# A minibinder for a FabA-like domain protein from Bacillales

Target sequence: MSRRPDYGHLLTMLPHQFPLRLLDEVKDYSPGKFLVAGCSPLPLKIYFGNTDTIPPTLLIEGLAQACVILTQLETAPLEEDEVPLLGAIKAKLLMPVSWQEPITYKVEPVRILSKKAIFTGTLYRSDGTMAVSAELSVAVAATSNS

Starting binder: QRVYRFEFEVPDPTYILLGILLALEFLNLQDGEYIFRVKVPSLGKIYKIKVIVKDNTIDQKIIEEKDIQ

Predicted starting complex, target first:
Amino acid sequence: MSRRPDYGHLLTMLPHQFPLRLLDEVKDYSPGKFLVAGCSPLPLKIYFGNTDTIPPTLLIEGLAQACVILTQLETAPLEEDEVPLLGAIKAKLLMPVSWQEPITYKVEPVRILSKKAIFTGTLYRSDGTMAVSAELSVAVAATSNS
Amino acid sequence: QRVYRFEFEVPDPTYILLGILLALEFLNLQDGEYIFRVKVPSLGKIYKIKVIVKDNTIDQKIIEEKDIQ
Repeated sequence: MSRRPDYGHLLTMLPHQFPLRLLDEVKDYSPGKFLVAGCSPLPLKIYFGNTDTIPPTLLIEGLAQACVILTQLETAPLEEDEVPLLGAIKAKLLMPVSWQEPITYKVEPVRILSKKAIFTGTLYRSDGTMAVSAELSVAVAATSNS
Repeated sequence: QRVYRFEFEVPDPTYILLGILLALEFLNLQDGEYIFRVKVPSLGKIYKIKVIVKDNTIDQKIIEEKDIQ
């Protein structure tokens, strides 16, 4: 039995919970290069309209969630009053995706600034084909204190 | 030229995109322009967000940010 890196703690960087958390695991992380996350989506189907294929909008949300994790890993540590804020998205919806097979999110930094990051993101089907391609930006926002 | 308008509130800014995406899915990703006014009390902000859906492409950006009064 070989030892593998344990990325399980990285999911805790998301506030989302099932069924709104669209990632089941972080599969790989290479600082400065990429983060790879996965999901077995079948348990989500009944919560999202029980459609024939995964609504492509959920695939974009999954990419955004992966970007939120990668932002927190690659920018300066967030202060107590700071939260990630998705700023902009441009996404192409390339083909439908089945609920019946695992999917993979891969996100890569394009530009990292102290309070903002720009990523490319790709959603892959289990056979390795690309179903969604996107560019996403994440900024850091401050919470309101009264 | 069709412009859809939505307003909603979220408890945390990480739910803004999910709210937008659910609204788009409700309209079956119909091509068009969508204007969302999203209140985020935890940030003390209201965001105006424009989404363009066209030819299987979704283009979203924040076009206005205001303080909640």

All structures and effects on binding described here were computed from models of the interface, not measured.

## The edge strand and first helix

Step 1 combined the binder mutations Ser42His, Ile58Glu and Ile62Val, and was predicted to weaken binding severely. Ser42 and Ile58 had made backbone hydrogen bonds to target Ser144 and Ala91, respectively, while Ile62 grazed target Gly87. The variant had no reliable pose, so any explanation is tentative, but a charge at 58 may have suited the nonpolar surroundings poorly.

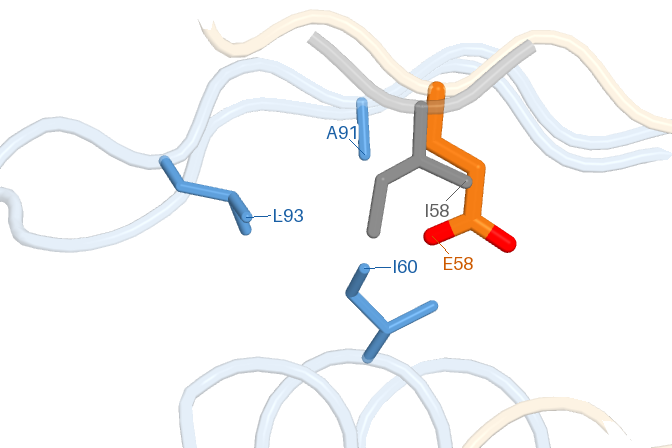
Ile58Glu near target Ile60, Ala91 and Leu93, with the old side chain gray, the new one orange and target residues blue. These views use one predicted model apiece and draw its polar contacts as dashes; a bond that most other predictions lack is treated as absent in the text.

In step 2, Leu17Ala, Leu43Tyr and Tyr47Met left predicted binding about unchanged, and the starting design remained the running best. Position 17 exchanged target Leu86 and Ile89 for Glu61. Met47 largely withdrew from target Leu85, but Tyr43 reached it while letting go of Thr143, perhaps compensating.

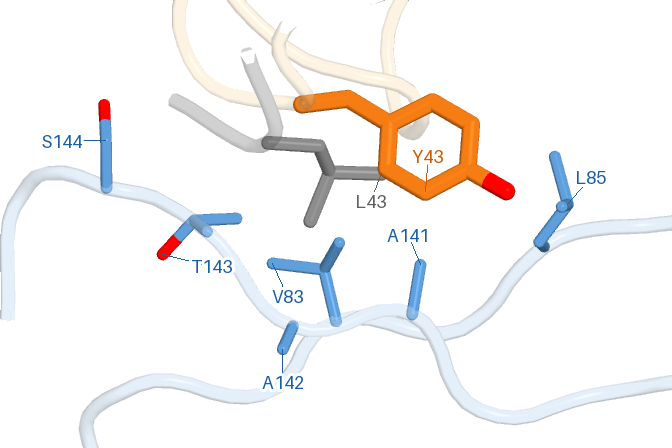
Leu43Tyr beside target Leu85, Ala141 and Thr143.

Step 3, with Leu21Phe, Leu24Lys and Asp59Glu, was predicted to impair binding. Leu21 had rested against target Thr57, Ile60 and Glu61, whereas Phe21 and Lys24 held no lasting contact. The rigid ring may have fitted badly, and a new salt bridge from Glu59 to target Lys90 did not rescue the combination.

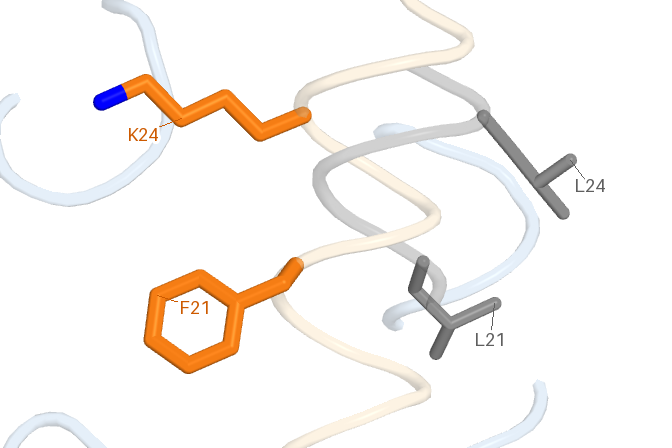
Leu21Phe and Leu24Lys, with the old binder laid onto the new pose and no target residue close enough to draw.

Ile16His, Leu29Met and Tyr47Glu, in step 4, were predicted to destabilize the complex. His16 stayed peripheral, and Met29 kept target Thr57 but lost Pro56. Glu47 gave up the tyrosine's contact with target Leu85, plausibly because a carboxylate is a poor partner for leucine.

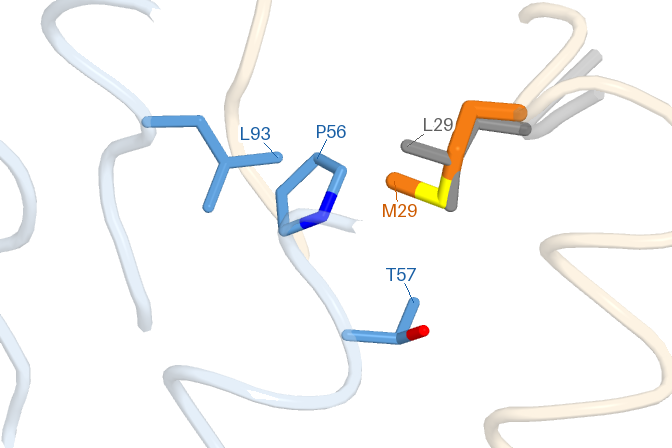
Leu29Met near target Pro56, Thr57 and Leu93.

Step 5 introduced Tyr15Thr, Ile58Val and Ile62Phe, with little effect on predicted binding. The smaller Thr15 left target His16 and only brushed Leu20. Val58 preserved the backbone bond to target Ala91 and touched Ile60, while Phe62 settled against target Leu85, Leu86 and Gly87. Gains and losses may have cancelled.

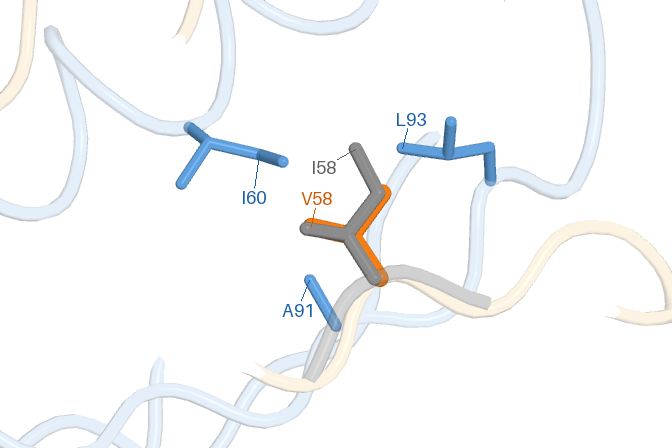
Ile58Val beside target Ile60, Ala91 and Leu93.

Pro41Thr, Thr57Leu and Ile62Val made up step 6, which was predicted to impair binding greatly. Position 57 shifted from target Lys90 to Lys92, while positions 41 and 62 remained marginal. Elsewhere, the binder's helix lost target His16, Phe48 and Ile60. The local changes do not readily explain so large a loss.

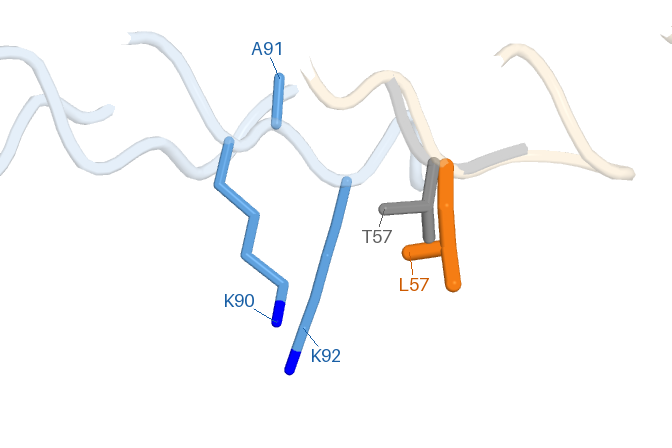
Thr57Leu alongside target Lys90, Ala91 and Lys92.

Step 7 brought Thr14Leu, Leu17Gln and Leu21Met, and was predicted to strengthen binding. Leu14 traded a hydrogen bond to target His16 for packing against it and Pro84, while keeping Pro15. Gln17 moved from target Leu86 and Ile89 to Glu61. Met21 left target Ile60 and Glu61 to lie across Phe48, Pro55, Thr57 and Leu58.

A flexible, unbranched methionine can follow an uneven nonpolar surface, which may have helped, although no mutation was tested alone. This design became the running best.

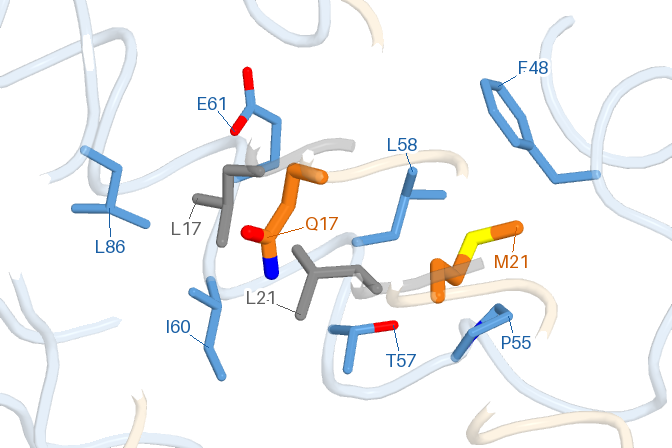
Leu21Met and Leu17Gln among target Phe48, Pro55, Thr57, Leu58 and Glu61.

## The strand pairing and the helix face

In step 8, Ile58Leu, Gln60Asn and Ile62Phe were predicted to destabilize the complex sharply. Leu58 and Asn60 kept their backbone bonds to target Ala91 and Ile89, but Leu58 lost target Leu93. Phe62 lacked the backbone bond to target Gly87 that Ile62 made in the running best. Phe62 had been tolerated in step 5, so the damage probably depended on context, including replacements less suited to a strand.

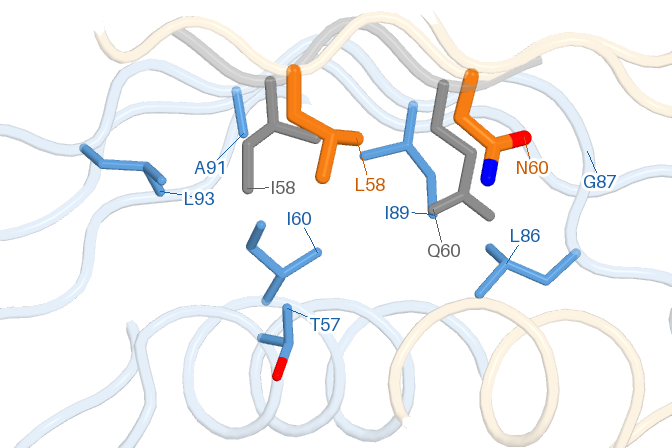
Ile58Leu and Gln60Asn near target Ile60, Ile89, Ala91 and Leu93.

Step 9 tried Pro13Leu, Gln17Arg and Lys61Met, and predicted binding weakened drastically. Leu13 added target Leu85 to its Val83 contact, and Arg17 formed a salt bridge with target Glu61. However, Met61 loosened from target Ala88, and binder Tyr47 and Ile62 lost packing on target Leu85 and Gly87. The strand's end may have mattered more than the new charge pair.

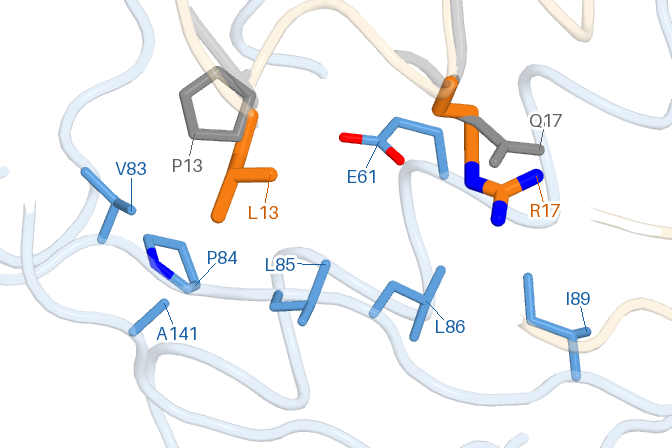
Gln17Arg and Pro13Leu near target Glu61, Val83, Leu85 and Leu86.

Leu14Phe, Gln17Glu and Met21Ile were predicted to impair binding in step 10. Phe14 lost target Pro84, and the shorter, branched Ile21 missed target Phe48 and Pro55. Glu17 also placed a negative charge beside target Glu61. Reduced packing, repulsion or both could have been responsible.

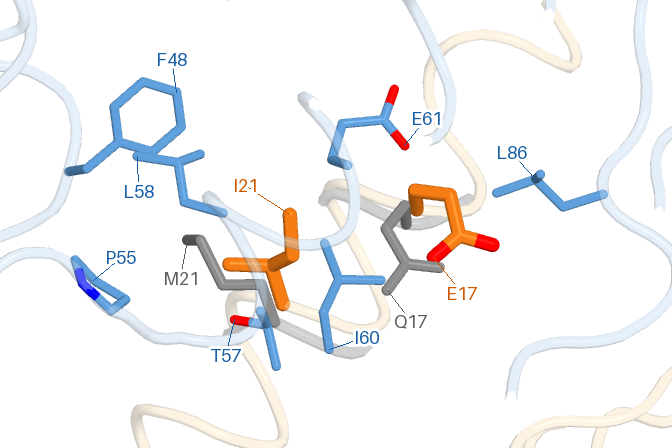
Met21Ile and Gln17Glu near target Phe48, Pro55, Leu58 and Glu61.

For step 11, Gln17Lys, Glu25Ala and Leu43Ala, the prediction was much weaker binding. Lys17 touched target Glu61 and Leu86 without forming a salt bridge. Ala25 lost target Pro55, and Ala43 gave up target Val83, Ala141 and Thr143. Shortening these side chains probably left nonpolar surface uncovered.

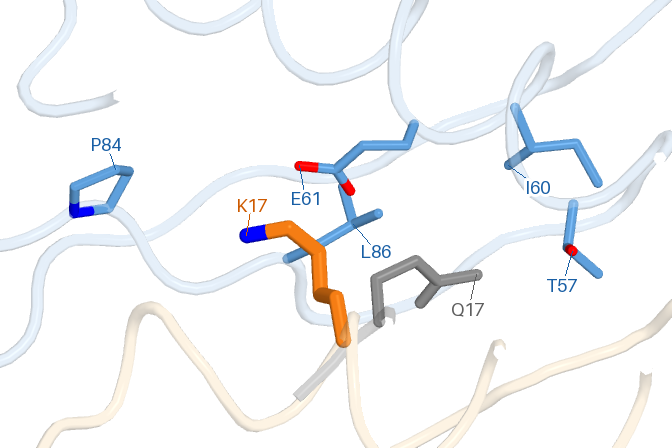
Gln17Lys near target Glu61 and Leu86.

## The loops and neighboring contacts

Step 12 combined Leu29Ile, Ser42Tyr and Lys61Ser, and was predicted to destabilize the complex. Ile29 retained target Pro56. Tyr42 packed against target Val83 and Thr143 but lost the backbone bond to Ser144. Ser61 scarcely reached target Ala88, and neighboring Ile62 lost its bond to target Gly87, again suggesting a frayed strand end.

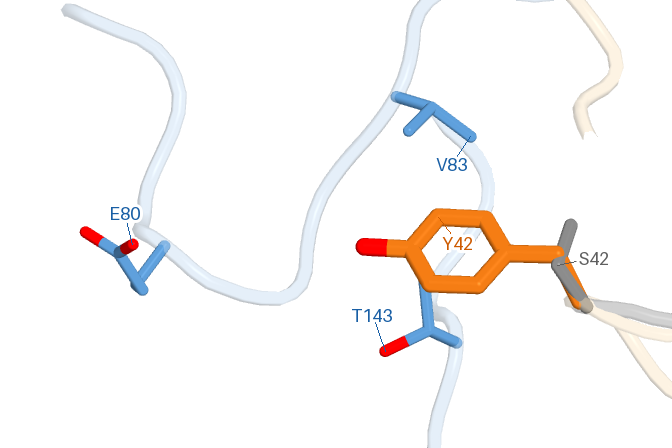
Ser42Tyr beside target Glu80, Val83 and Thr143.

With Leu14Gln, Met21Leu and Leu43Ile, step 13 was predicted to weaken binding. Polar Gln14 kept only target Pro15, and Leu21 fell short of target Phe48 and Pro55. Ile43 exchanged target Val83 and Ala141 for Ala142. Leucine and isoleucine are isomers, but their different branching can change what they reach.

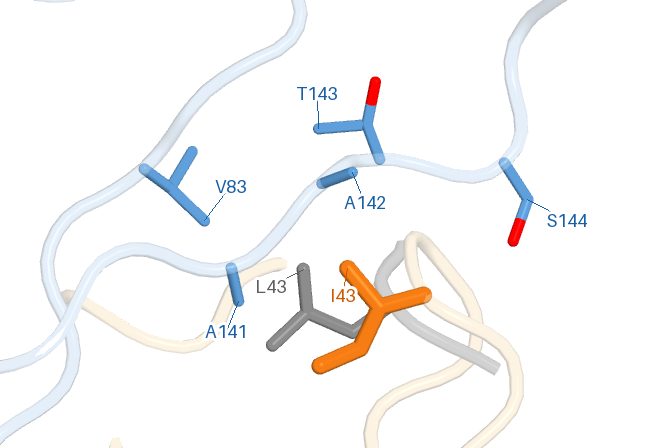
Leu43Ile among target Val83, Ala141, Ala142 and Thr143.

Step 14, comprising Leu29Asn, Asp31Glu and Thr57Ile, was predicted to stabilize the complex. Asn29 still touched target Pro56, and position 31 remained out of contact. Ile57 spanned target Lys90 and Lys92, where threonine had reached only Lys90. Binder Gln17 also gained a hydrogen bond to the backbone of target Thr57.

Isoleucine favors strands and can pack against the hydrocarbon stems of lysines. That may explain the contrast with Leu57 in step 6, though the accompanying mutations differed. These changes were carried forward as the running best.

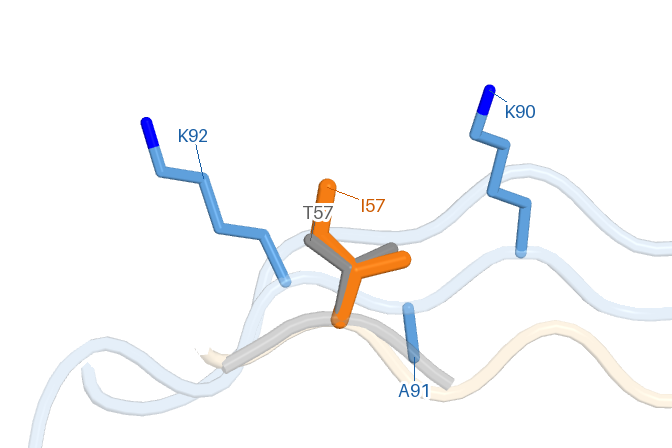
Thr57Ile alongside target Lys90, Ala91 and Lys92.

## The helix tip and the interface rim

In step 15, Leu14Arg, Tyr15Trp and Ile16Tyr were predicted to impair binding. Arg14 hydrogen-bonded to the backbone of target Pro15 but lost Pro84, and Trp15 kept target Leu20. Previously peripheral, position 16 now packed on target Leu85 and bonded to the Leu86 backbone. Despite these gains, losing Pro84 may have been costly, as in steps 10 and 13.

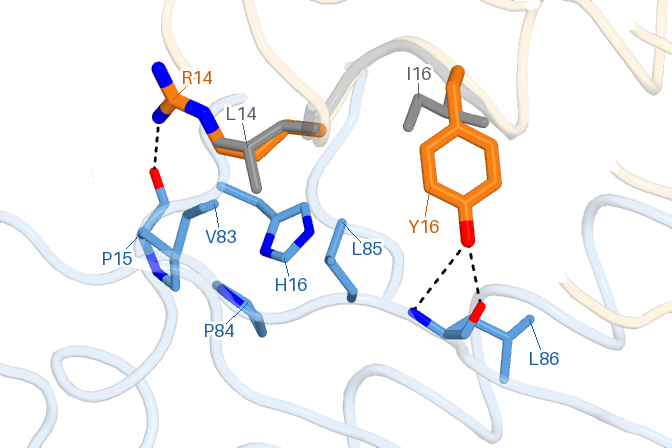
Leu14Arg and Ile16Tyr near target Pro15, His16, Pro84, Leu85 and Leu86.

Gln30Lys, Glu33Ile and Asp59Glu, in step 16, made no appreciable difference to predicted binding. Positions 30 and 33 had no sustained target contact before or after. The longer Glu59 leaned on target Lys90, which aspartate had only grazed, with no evident benefit.

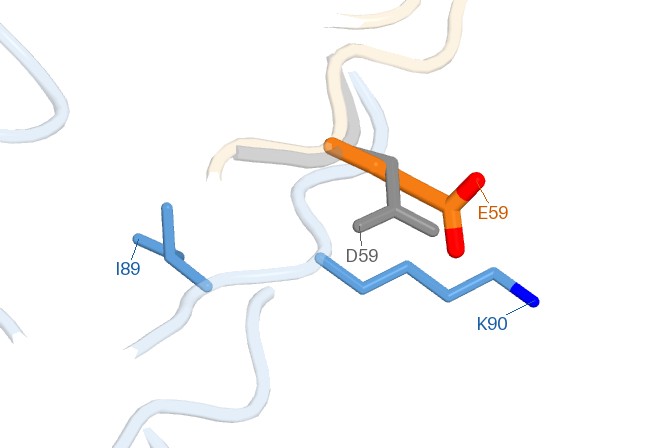
Asp59Glu beside target Ile89 and Lys90.

Step 17 joined Leu27Phe and Val53Leu with Asp59Glu, and predicted binding held roughly steady. Position 27 stayed off the target, Leu53 just reached target Leu93, and Glu59 again rested on target Lys90. Such peripheral contacts apparently contributed little.

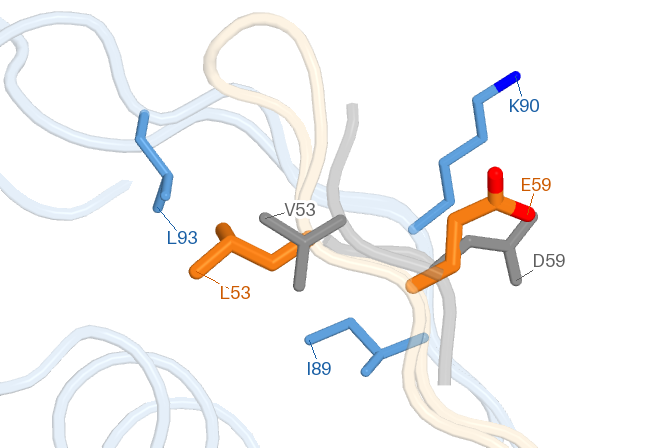
Asp59Glu and Val53Leu near target Ile89, Lys90 and Leu93.

Step 18 introduced Ile20Asn, Ile58Phe and Asp59Gly, and was predicted to destabilize the complex severely. Ile20 and Asp59 had been marginal, but Ile58 had packed on target Ile60 and Leu93 and bonded to Ala91. No dependable pose emerged. Crowding by phenylalanine, a strand loosened by glycine or a helix disturbed by asparagine could each have contributed.

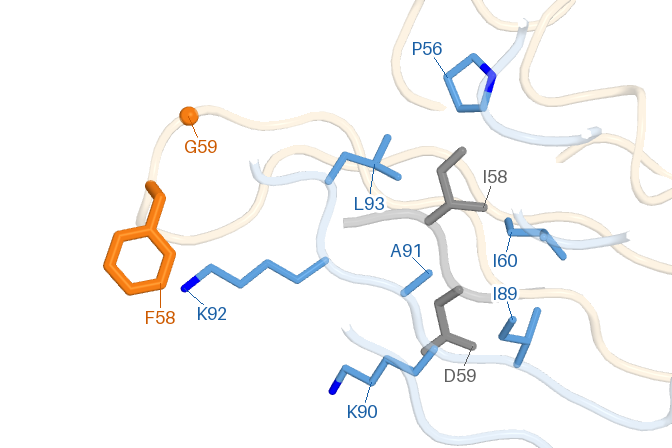
Ile58Phe and Asp59Gly, laid onto the earlier design's pose, near target Ile60, Lys90, Ala91 and Leu93.

## The interface as a whole

The design from step 14 was the best overall, carrying Thr14Leu, Leu17Gln, Leu21Met, Leu29Asn, Asp31Glu and Thr57Ile. It was predicted to improve binding over the start, with a confidently modelled interface.

Final binder: QRVYRFEFEVPDPLYIQLGIMLALEFLNNQEGEYIFRVKVPSLGKIYKIKVIVKDNIIDQKIIEEKDIQ

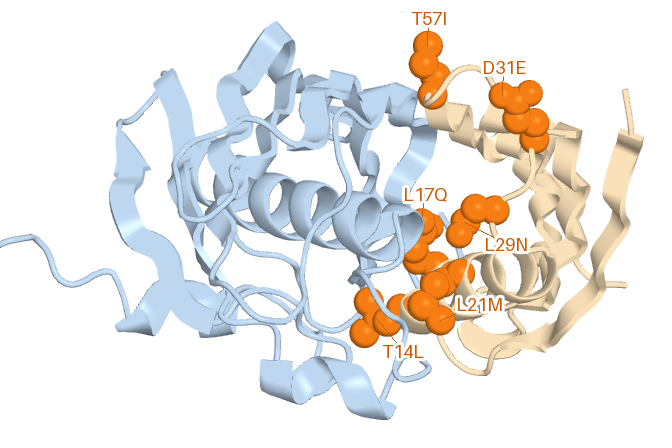
The final complex, with the target pale blue, the binder pale orange and side chains that differ from the start as orange spheres.

The predictions favored a binder strand pairing through positions 56, 58, 60 and 62 with the backbone of target Leu93, Ala91, Ile89 and Gly87. Isoleucine suited 57, across the target's lysines, and a compact, beta-branched side chain suited 58. Lys61 covered target Ala88, and its replacements accompanied losses.

On the helix, they favored leucine at 14 against target Pro15, His16 and Pro84, neutral glutamine at 17 near target Glu61, and flexible methionine at 21 reaching target Phe48 and Pro55. Glu25, Leu43 and Tyr47 supplied further packing on target Pro55, Val83 and Leu85, respectively.

Because mutations came in groups, the warnings are provisional. The predictions argued against charge at 17, glutamate at 47, a charged or aromatic residue at 58, glycine in the paired strand and alanine at 25 or 43. They favored continuous strand pairing and well-fitted nonpolar packing over added salt bridges.